The target is a two-component system response regulator from Bacteroidota.

Target sequence: MKHLPILIADDDEDDRFLIKAAFEECGSDIPLFFVQDGLELMQYLNNENAYTDASVYKQPSLILLDLNMPKKDGREIIQEMRANSNFKAIPIVVLSTSNAPSDIKTCYELGANSFITKPSSFEGLLEIIKNLQQFWFVTASLPQ

Starting minibinder: SPRRRRMFSVVGLVENEEDIEEIAEIYYEVFDLTEEEKQEAIRTMRETRDDEEALMRRMAELFARVRAR

Backbone model:
Amino acid sequence: MKHLPILIADDDEDDRFLIKAAFEECGSDIPLFFVQDGLELMQYLNNENAYTDASVYKQPSLILLDLNMPKKDGREIIQEMRANSNFKAIPIVVLSTSNAPSDIKTCYELGANSFITKPSSFEGLLEIIKNLQQFWFVTASLPQ
Amino acid sequence: SPRRRRMFSVVGLVENEEDIEEIAEIYYEVFDLTEEEKQEAIRTMRETRDDEEALMRRMAELFARVRAR
């Protein structure tokens, strides 16, 4: 059975590597796609440029979103996605180095589904990935 | 329901008491917490200031209970 992918948007190469490693360590079989800025993220969602094959680059089931990205930052991404009927239902989990209340408040006001401060350890990152997977199983099996 | 689409939130280690209270208020409004749950979030952030893994685990447990009710 194929899962819809998780799209990870983060401009930090080391963070993208660690996130990939954490999913692998958790034994995840969910396809992962990585983009390095907000422009590339919108290209993915619109199936443009390198992402034209929609049978490969499917609409993600979840986006892990860094805030501070070049070209189009994460706050702009949240706003644009929620204004677009094609993307407004996609869950957005912010994964940011920030713990500032103003950043948290802004992201939720714009429509983020979660705000998570990037942990300082790989063990913390593993815990985050495990919880995301549990959320997926619980959400999929609960009638609401 | 906006509550069904929201998962959990873990803000990293926060030492500033005013920030802890402000974050808890944000959680209260966003996740529709009870007052008891808001106070639990505050206690969690205070008690785990030096233990990132415990913070993440306990906050995830709190939000799992919130979602399940």
């Amino acid at each position: 059975m194929k899962h819809l992918p998780i799209l990870i948007a983060d401009d930090d190469e080391d963070d993208r590597f660690l996130i990939k490693a954490a999913f692998e360590e958790c034994g995840s079989d969910i396809p992962l796609f990585f983009v390095q800025d907000g422009l590339e993220l919108m290209q993915y969602l619109n199936n443009e440029n390198a992402y034209t094959d929609a049978s490969v680059y499917k609409q993600p089931s979840l986006i892990l979103l860094d805030l501070n990205m070049p070209k189009k930052d994460g706050r702009e991404i949240i706003q644009e996605m929620r204004a677009n009927s094609n993307f407004k239902a996609i869950p957005i989990v912010v994964l940011s180095t920030s713990n500032a209340p103003s950043d948290i408040k802004t992201c939720y006001e714009l429509g983020a589904n979660s705000f998570i401060t990037k942990p300082s350890s790989f063990e913390g990152l593993l815990e985050i990935i495990k919880n995301l997977q549990q959320f997926w199983f619980v959400t999929a099996s609960l009638p609401q | 329901s906006p509550r069904r689409r929201r998962m959990f939130s873990v803000v990293g280690l926060v030492e500033n008491e005013e920030d802890i209270e402000e974050i808890a208020e944000i959680y209260y409004e966003v996740f529709d917490l009870t007052e008891e749950e808001k106070q639990e979030a505050i206690r969690t952030m205070r008690e785990t200031r030096d233990d990132e893994e415990a913070l993440m685990r306990r906050m995830a447990e709190l939000f799992a209970r919130v979602r399940a009710r």

All structures here are computed rather than measured, so every effect on binding is a prediction.

## Trial 1: V10->W

The mutation V10->W ranks far worse than the starting design. V10 sits in a binder loop and pairs its backbone with target strand residues F115 and T117. With tryptophan, no reliable binding mode emerges, probably because the bulky ring keeps the backbones from meeting.

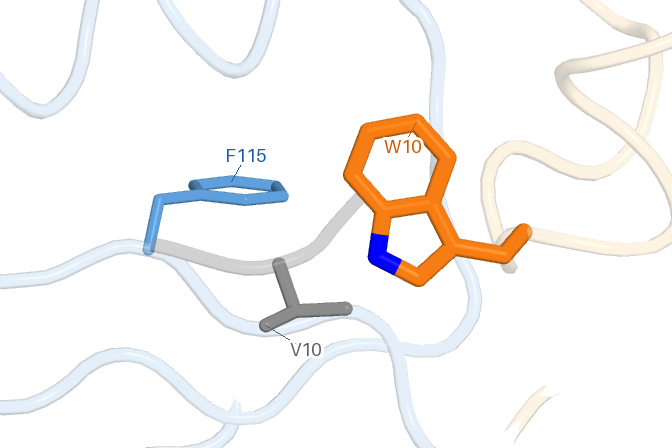
V10->W laid onto the earlier pose near target F115, with the old side chain gray, the new one orange and the target blue. In every panel, a dashed line is a polar contact in that particular model; only those that persist from model to model count as bonds in the text.

## Trial 2: R4->D, D19->L, I26->V

Together, R4->D, D19->L and I26->V rank worse. Binder loop residue R4 has no steady partner, while in helix 1, D19 rests on target P101 and I26 on P101 and K105. The variant's placement is uncertain. Valine may leave a gap in this packing, but no single mutation can be blamed.

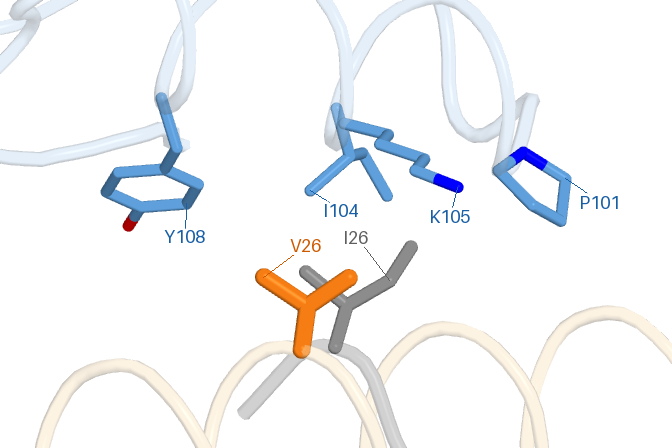
I26->V overlaid on the earlier pose, with target P101, I104, K105 and Y108.

## Trial 3: G12->Y

G12->Y is expected to hurt badly. The binder's loop glycine makes a backbone hydrogen bond to target T117, and the tyrosine variant finds no convincing fit. This close approach likely depends on glycine's small size or unusual backbone freedom.

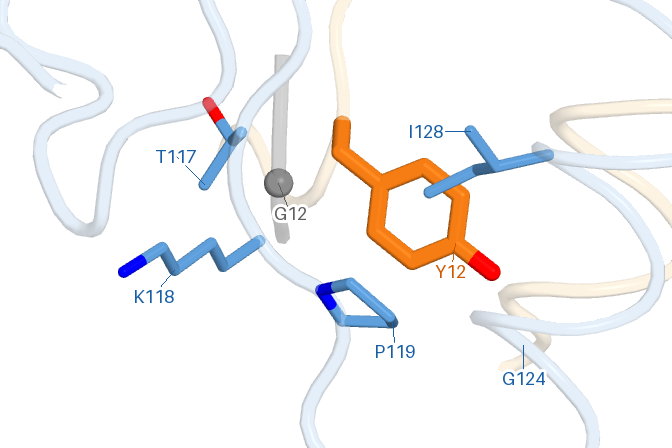
G12->Y with target T117, K118, P119, G124 and I128.

## Trial 4: E52->K

With E52->K, the design ranks far worse. E52, in binder helix 3, lies against target P119 and S120 and hydrogen-bonds to the backbones and side chains of S120 and S121. Lysine's side chain cannot accept hydrogen bonds as a carboxylate does, which may be why the complex becomes poorly defined.

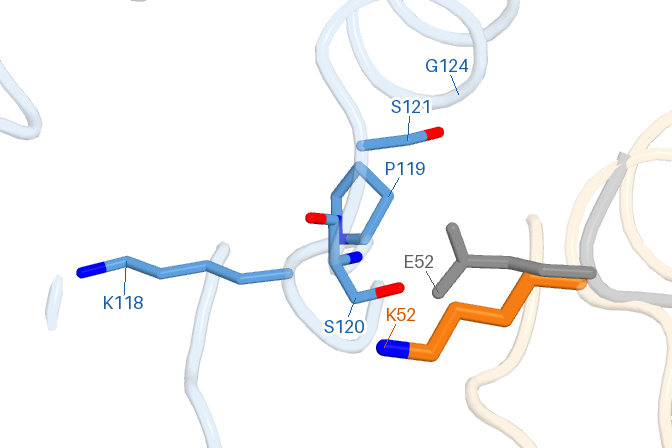
E52->K placed on the earlier pose beside target P119, S120 and S121.

## Trial 5: E22->Y

E22->Y ranks much worse. The glutamate in binder helix 1 leans on target P101, whereas the tyrosine variant cannot be placed reliably. Aromatic rings often pair well with proline, so the old contact does not explain the loss.

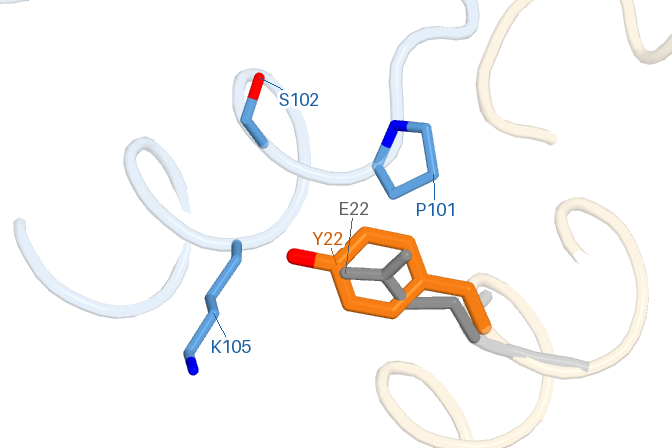
E22->Y on the earlier pose, near target P101, S102 and K105.

## Trial 6: I26->F

The mutation I26->F is expected to hurt considerably. Binder I26 fits against target P101 and K105, and phenylalanine leaves the docking unresolved. Both residues are hydrophobic, which suggests a problem of size or shape.

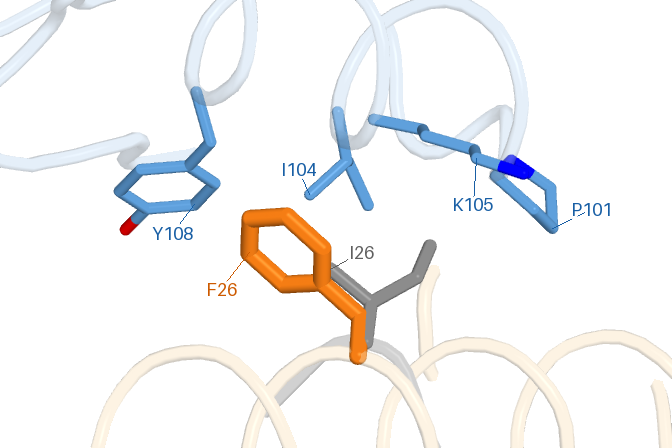
I26->F superimposed on the earlier pose, with target P101, I104, K105 and Y108.

## Trial 7: M56->I

M56->I ranks better, and this variant becomes the parent sequence for further mutations. In binder helix 3, methionine touches target P119 and I128, while isoleucine settles against G124, E127 and I128. Its compact, branched shape may suit the shallow spot that a glycine leaves on a helix. Elsewhere, binder F8 gains contact with target I128, and binder R6 loses its packing against N113.

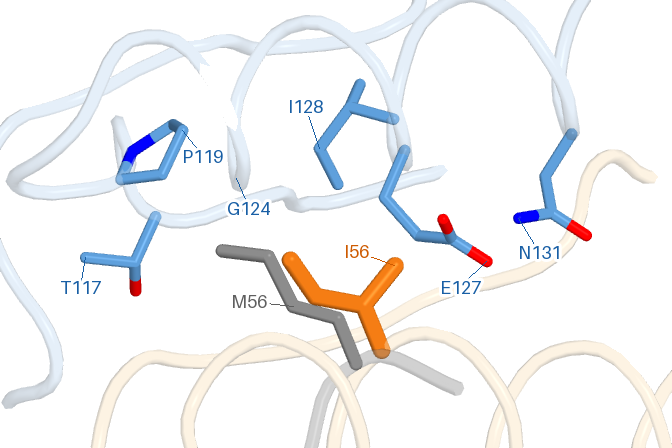
M56->I among target P119, G124, E127 and I128.

## Trial 8: I26->W, E53->H, A64->D

Combining I26->W, E53->H and A64->D ranks far worse. In the parent sequence, I26 meets target P101, I104 and K105, E53 meets E123, and A64 grazes F135. The variant has no dependable pose. An oversized tryptophan would echo I26->F, though a charge beside target F135 could also be costly, and the effects cannot be separated.

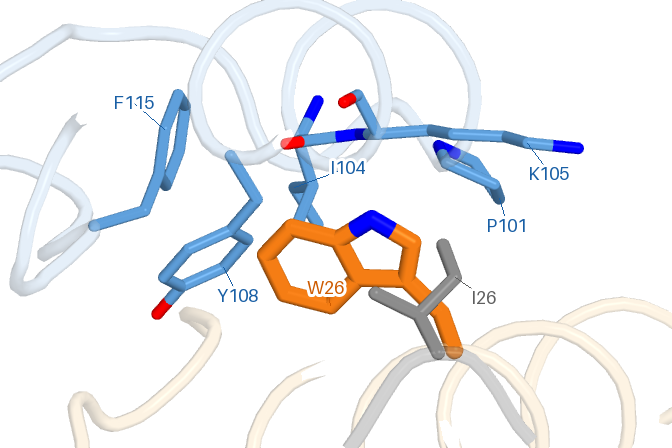
I26->W laid over the earlier pose, near target P101, I104, K105 and Y108.

## Trial 9: R4->A, F31->Y, E53->R

R4->A, F31->Y and E53->R are jointly expected to hurt a great deal. Binder R4 lacks a stable contact, F31 in helix 1 sits against target Y108, and E53 against target E123. After the changes, the binder's position is unclear. The added hydroxyl might fit poorly beside Y108, but this trial does not isolate it.

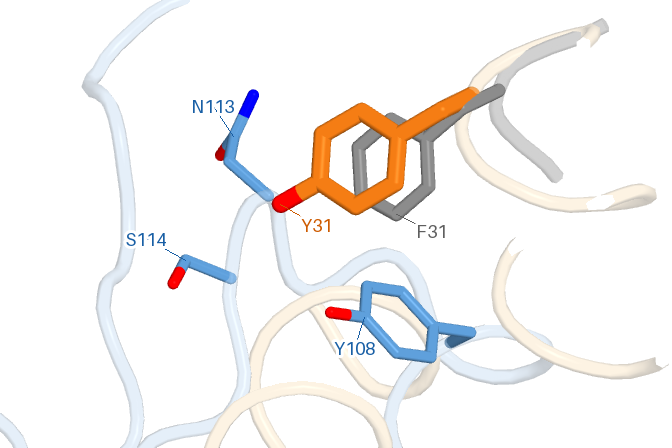
F31->Y on the earlier pose, with target Y108, N113 and S114.

## Trial 10: S9->G, E52->S, I56->L

The set S9->G, E52->S and I56->L ranks far worse, with no trustworthy arrangement of the complex. Binder S9 hydrogen-bonds to target Y108 and the F115 backbone, and glycine removes its hydroxyl. Serine at 52 is probably too short to keep glutamate's bonds to target S120 and S121, while leucine reshapes the side chain facing G124, E127 and I128. Any of these could contribute.

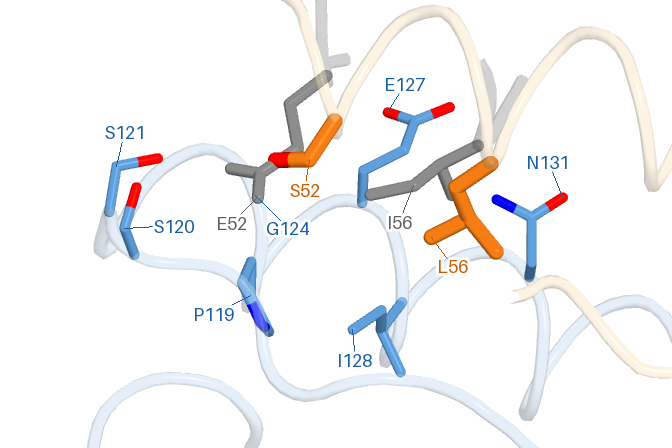
I56->L and E52->S with target S120, S121, G124, E127 and I128.

## Trial 11: V11->N

V11->N is expected to help and joins the parent sequence. The binder's loop valine rests on target I104, whereas asparagine only brushes N99, I104 and T117. Its neighbors gain, however: V10 reaches target I128, and G12 adds a backbone hydrogen bond to target N99. Binder F8 and I26 lose contact with I128 and I104, respectively. The benefit may come from how the whole loop seats.

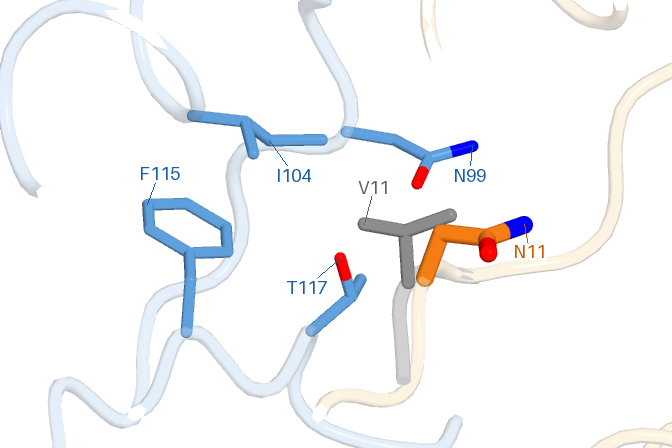
V11->N beside target N99, I104, F115 and T117.

## Trial 12: R4->P

R4->P ranks about the same and is not kept. In the parent sequence, R4 touches target G111 and lies near the like-charged R82. Proline removes that charge and rests against R82. Binder R67 also gains a hydrogen bond to target T139, while binder F8 leaves N131. These shifts may cancel or simply matter little.

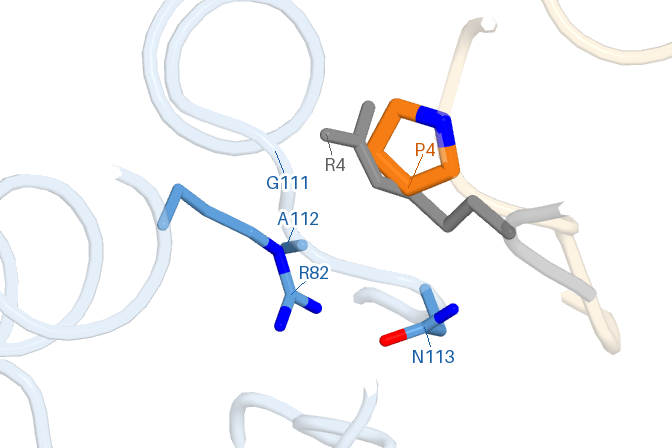
R4->P near target R82, G111, A112 and N113.

## Trial 13: R5->I

R5->I leaves the ranking essentially unchanged, so the parent sequence stays. Binder loop residue R5 hydrogen-bonds through its backbone to target N113, while isoleucine only skims P91, N113 and F135. This part of the loop seems to contribute little.

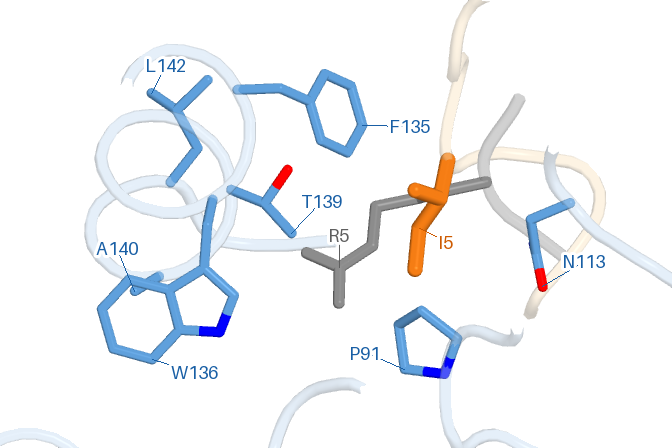
R5->I with target P91, N113 and F135.

## Trial 14: N11->P, E53->L, A60->V

N11->P, E53->L and A60->V rank better together, and all are carried forward. Binder P11 lightly touches target N99 and T117 and may stiffen the loop. Leucine at 53 trades a like-charge encounter with target E123 for packing against E127. Valine at 60 keeps alanine's contact with target N131.

Binder I26, I56 and R57 also pick up target I104, P119 and E127, respectively. Reduced repulsion and closer packing are plausible explanations, but the credit belongs to the combination.

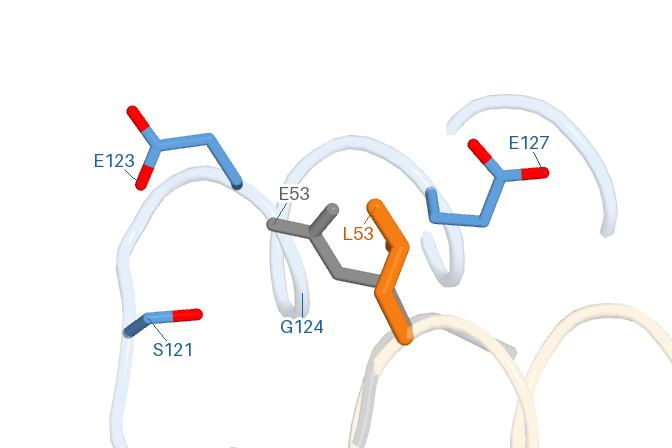
E53->L beside target S121, E123, G124 and E127.

## Trial 15: P11->I

P11->I ranks far worse than the parent sequence. Proline's light contacts with target N99 and T117 give way to an uncertain complex. Since asparagine also outranks valine here, the binder loop may disfavor a side chain that branches close to the backbone at this position.

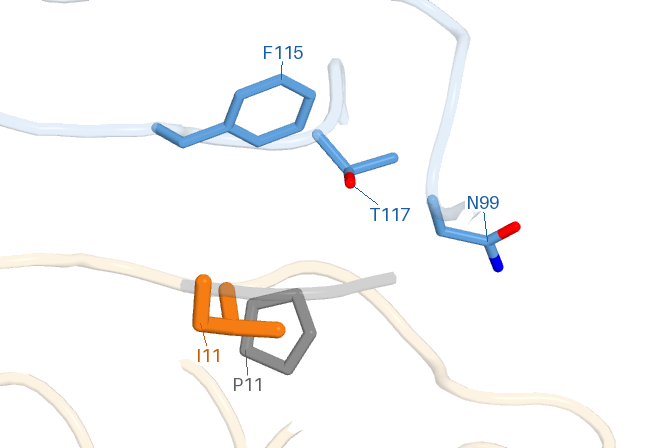
P11->I with target N99, F115 and T117.

## Trial 16: E22->Q

E22->Q is expected to make little difference and is not adopted. Glutamine lies against target P101 just as glutamate does. Alongside the tyrosine result, this suggests that shape matters more than charge at binder position 22.

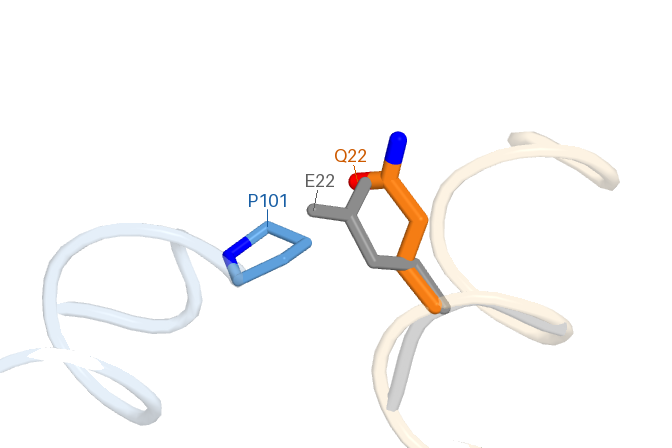
E22->Q next to target P101.

## Trial 17: R6->K

R6->K ranks about level with the parent sequence, which keeps its arginine. Either residue in this binder loop makes only glancing contact with target N113, so swapping positive side chains probably alters little.

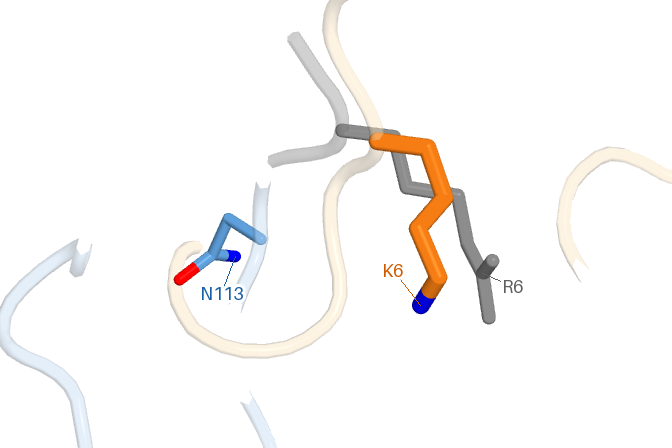
R6->K next to target N113.

## What the predictions favor

The best design comes from trial 14 and ranks far better than the start. Its net mutations are V11->P, E53->L, M56->I and A60->V.

Final sequence: SPRRRRMFSVPGLVENEEDIEEIAEIYYEVFDLTEEEKQEAIRTMRETRDDELALIRRMVELFARVRAR

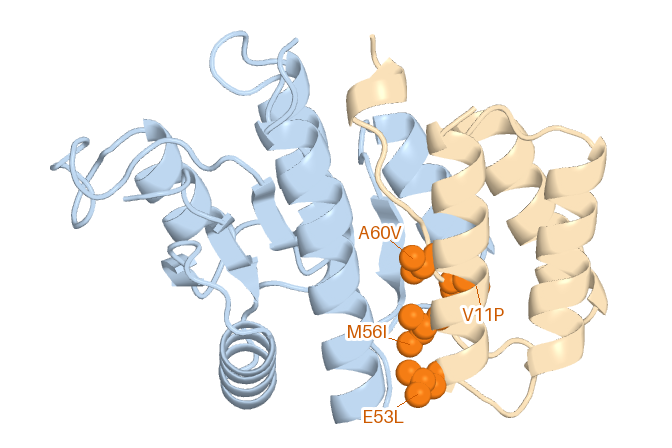
The final complex, with the target pale blue, the binder pale orange and side chains that differ from the start as orange spheres.

The predictions favor a binder loop, F8 to L13, whose backbone hydrogen-bonds to target S114, F115, T117 and N99. Binder F8 adds an aromatic ring against target I116, N131, L132 and F135, and S9 offers a hydroxyl to Y108. The preferred loop has valine at 10, glycine at 12, and proline or asparagine at 11. Large rings at 10 or 12 and isoleucine at 11 are expected to hurt.

In binder helix 1, the favored design sets aliphatic I23 and I26 against target P101 and I104, with V30 and F31 against Y108. Position 22 accepts glutamate or glutamine, while the aromatics tried at 22 and 26 are best avoided.

In binder helix 3, the predictions favor glutamate over lysine at 52, facing target S120 and S121, and isoleucine at 56 against G124 and I128. Hydrophobic L53 and V60 extend that face, though their support comes only from a combined trial. Binder R57 forms a salt bridge with target E127, and R67 reaches F135 and T139. By contrast, the single mutations at binder positions 4 to 6 have little predicted effect.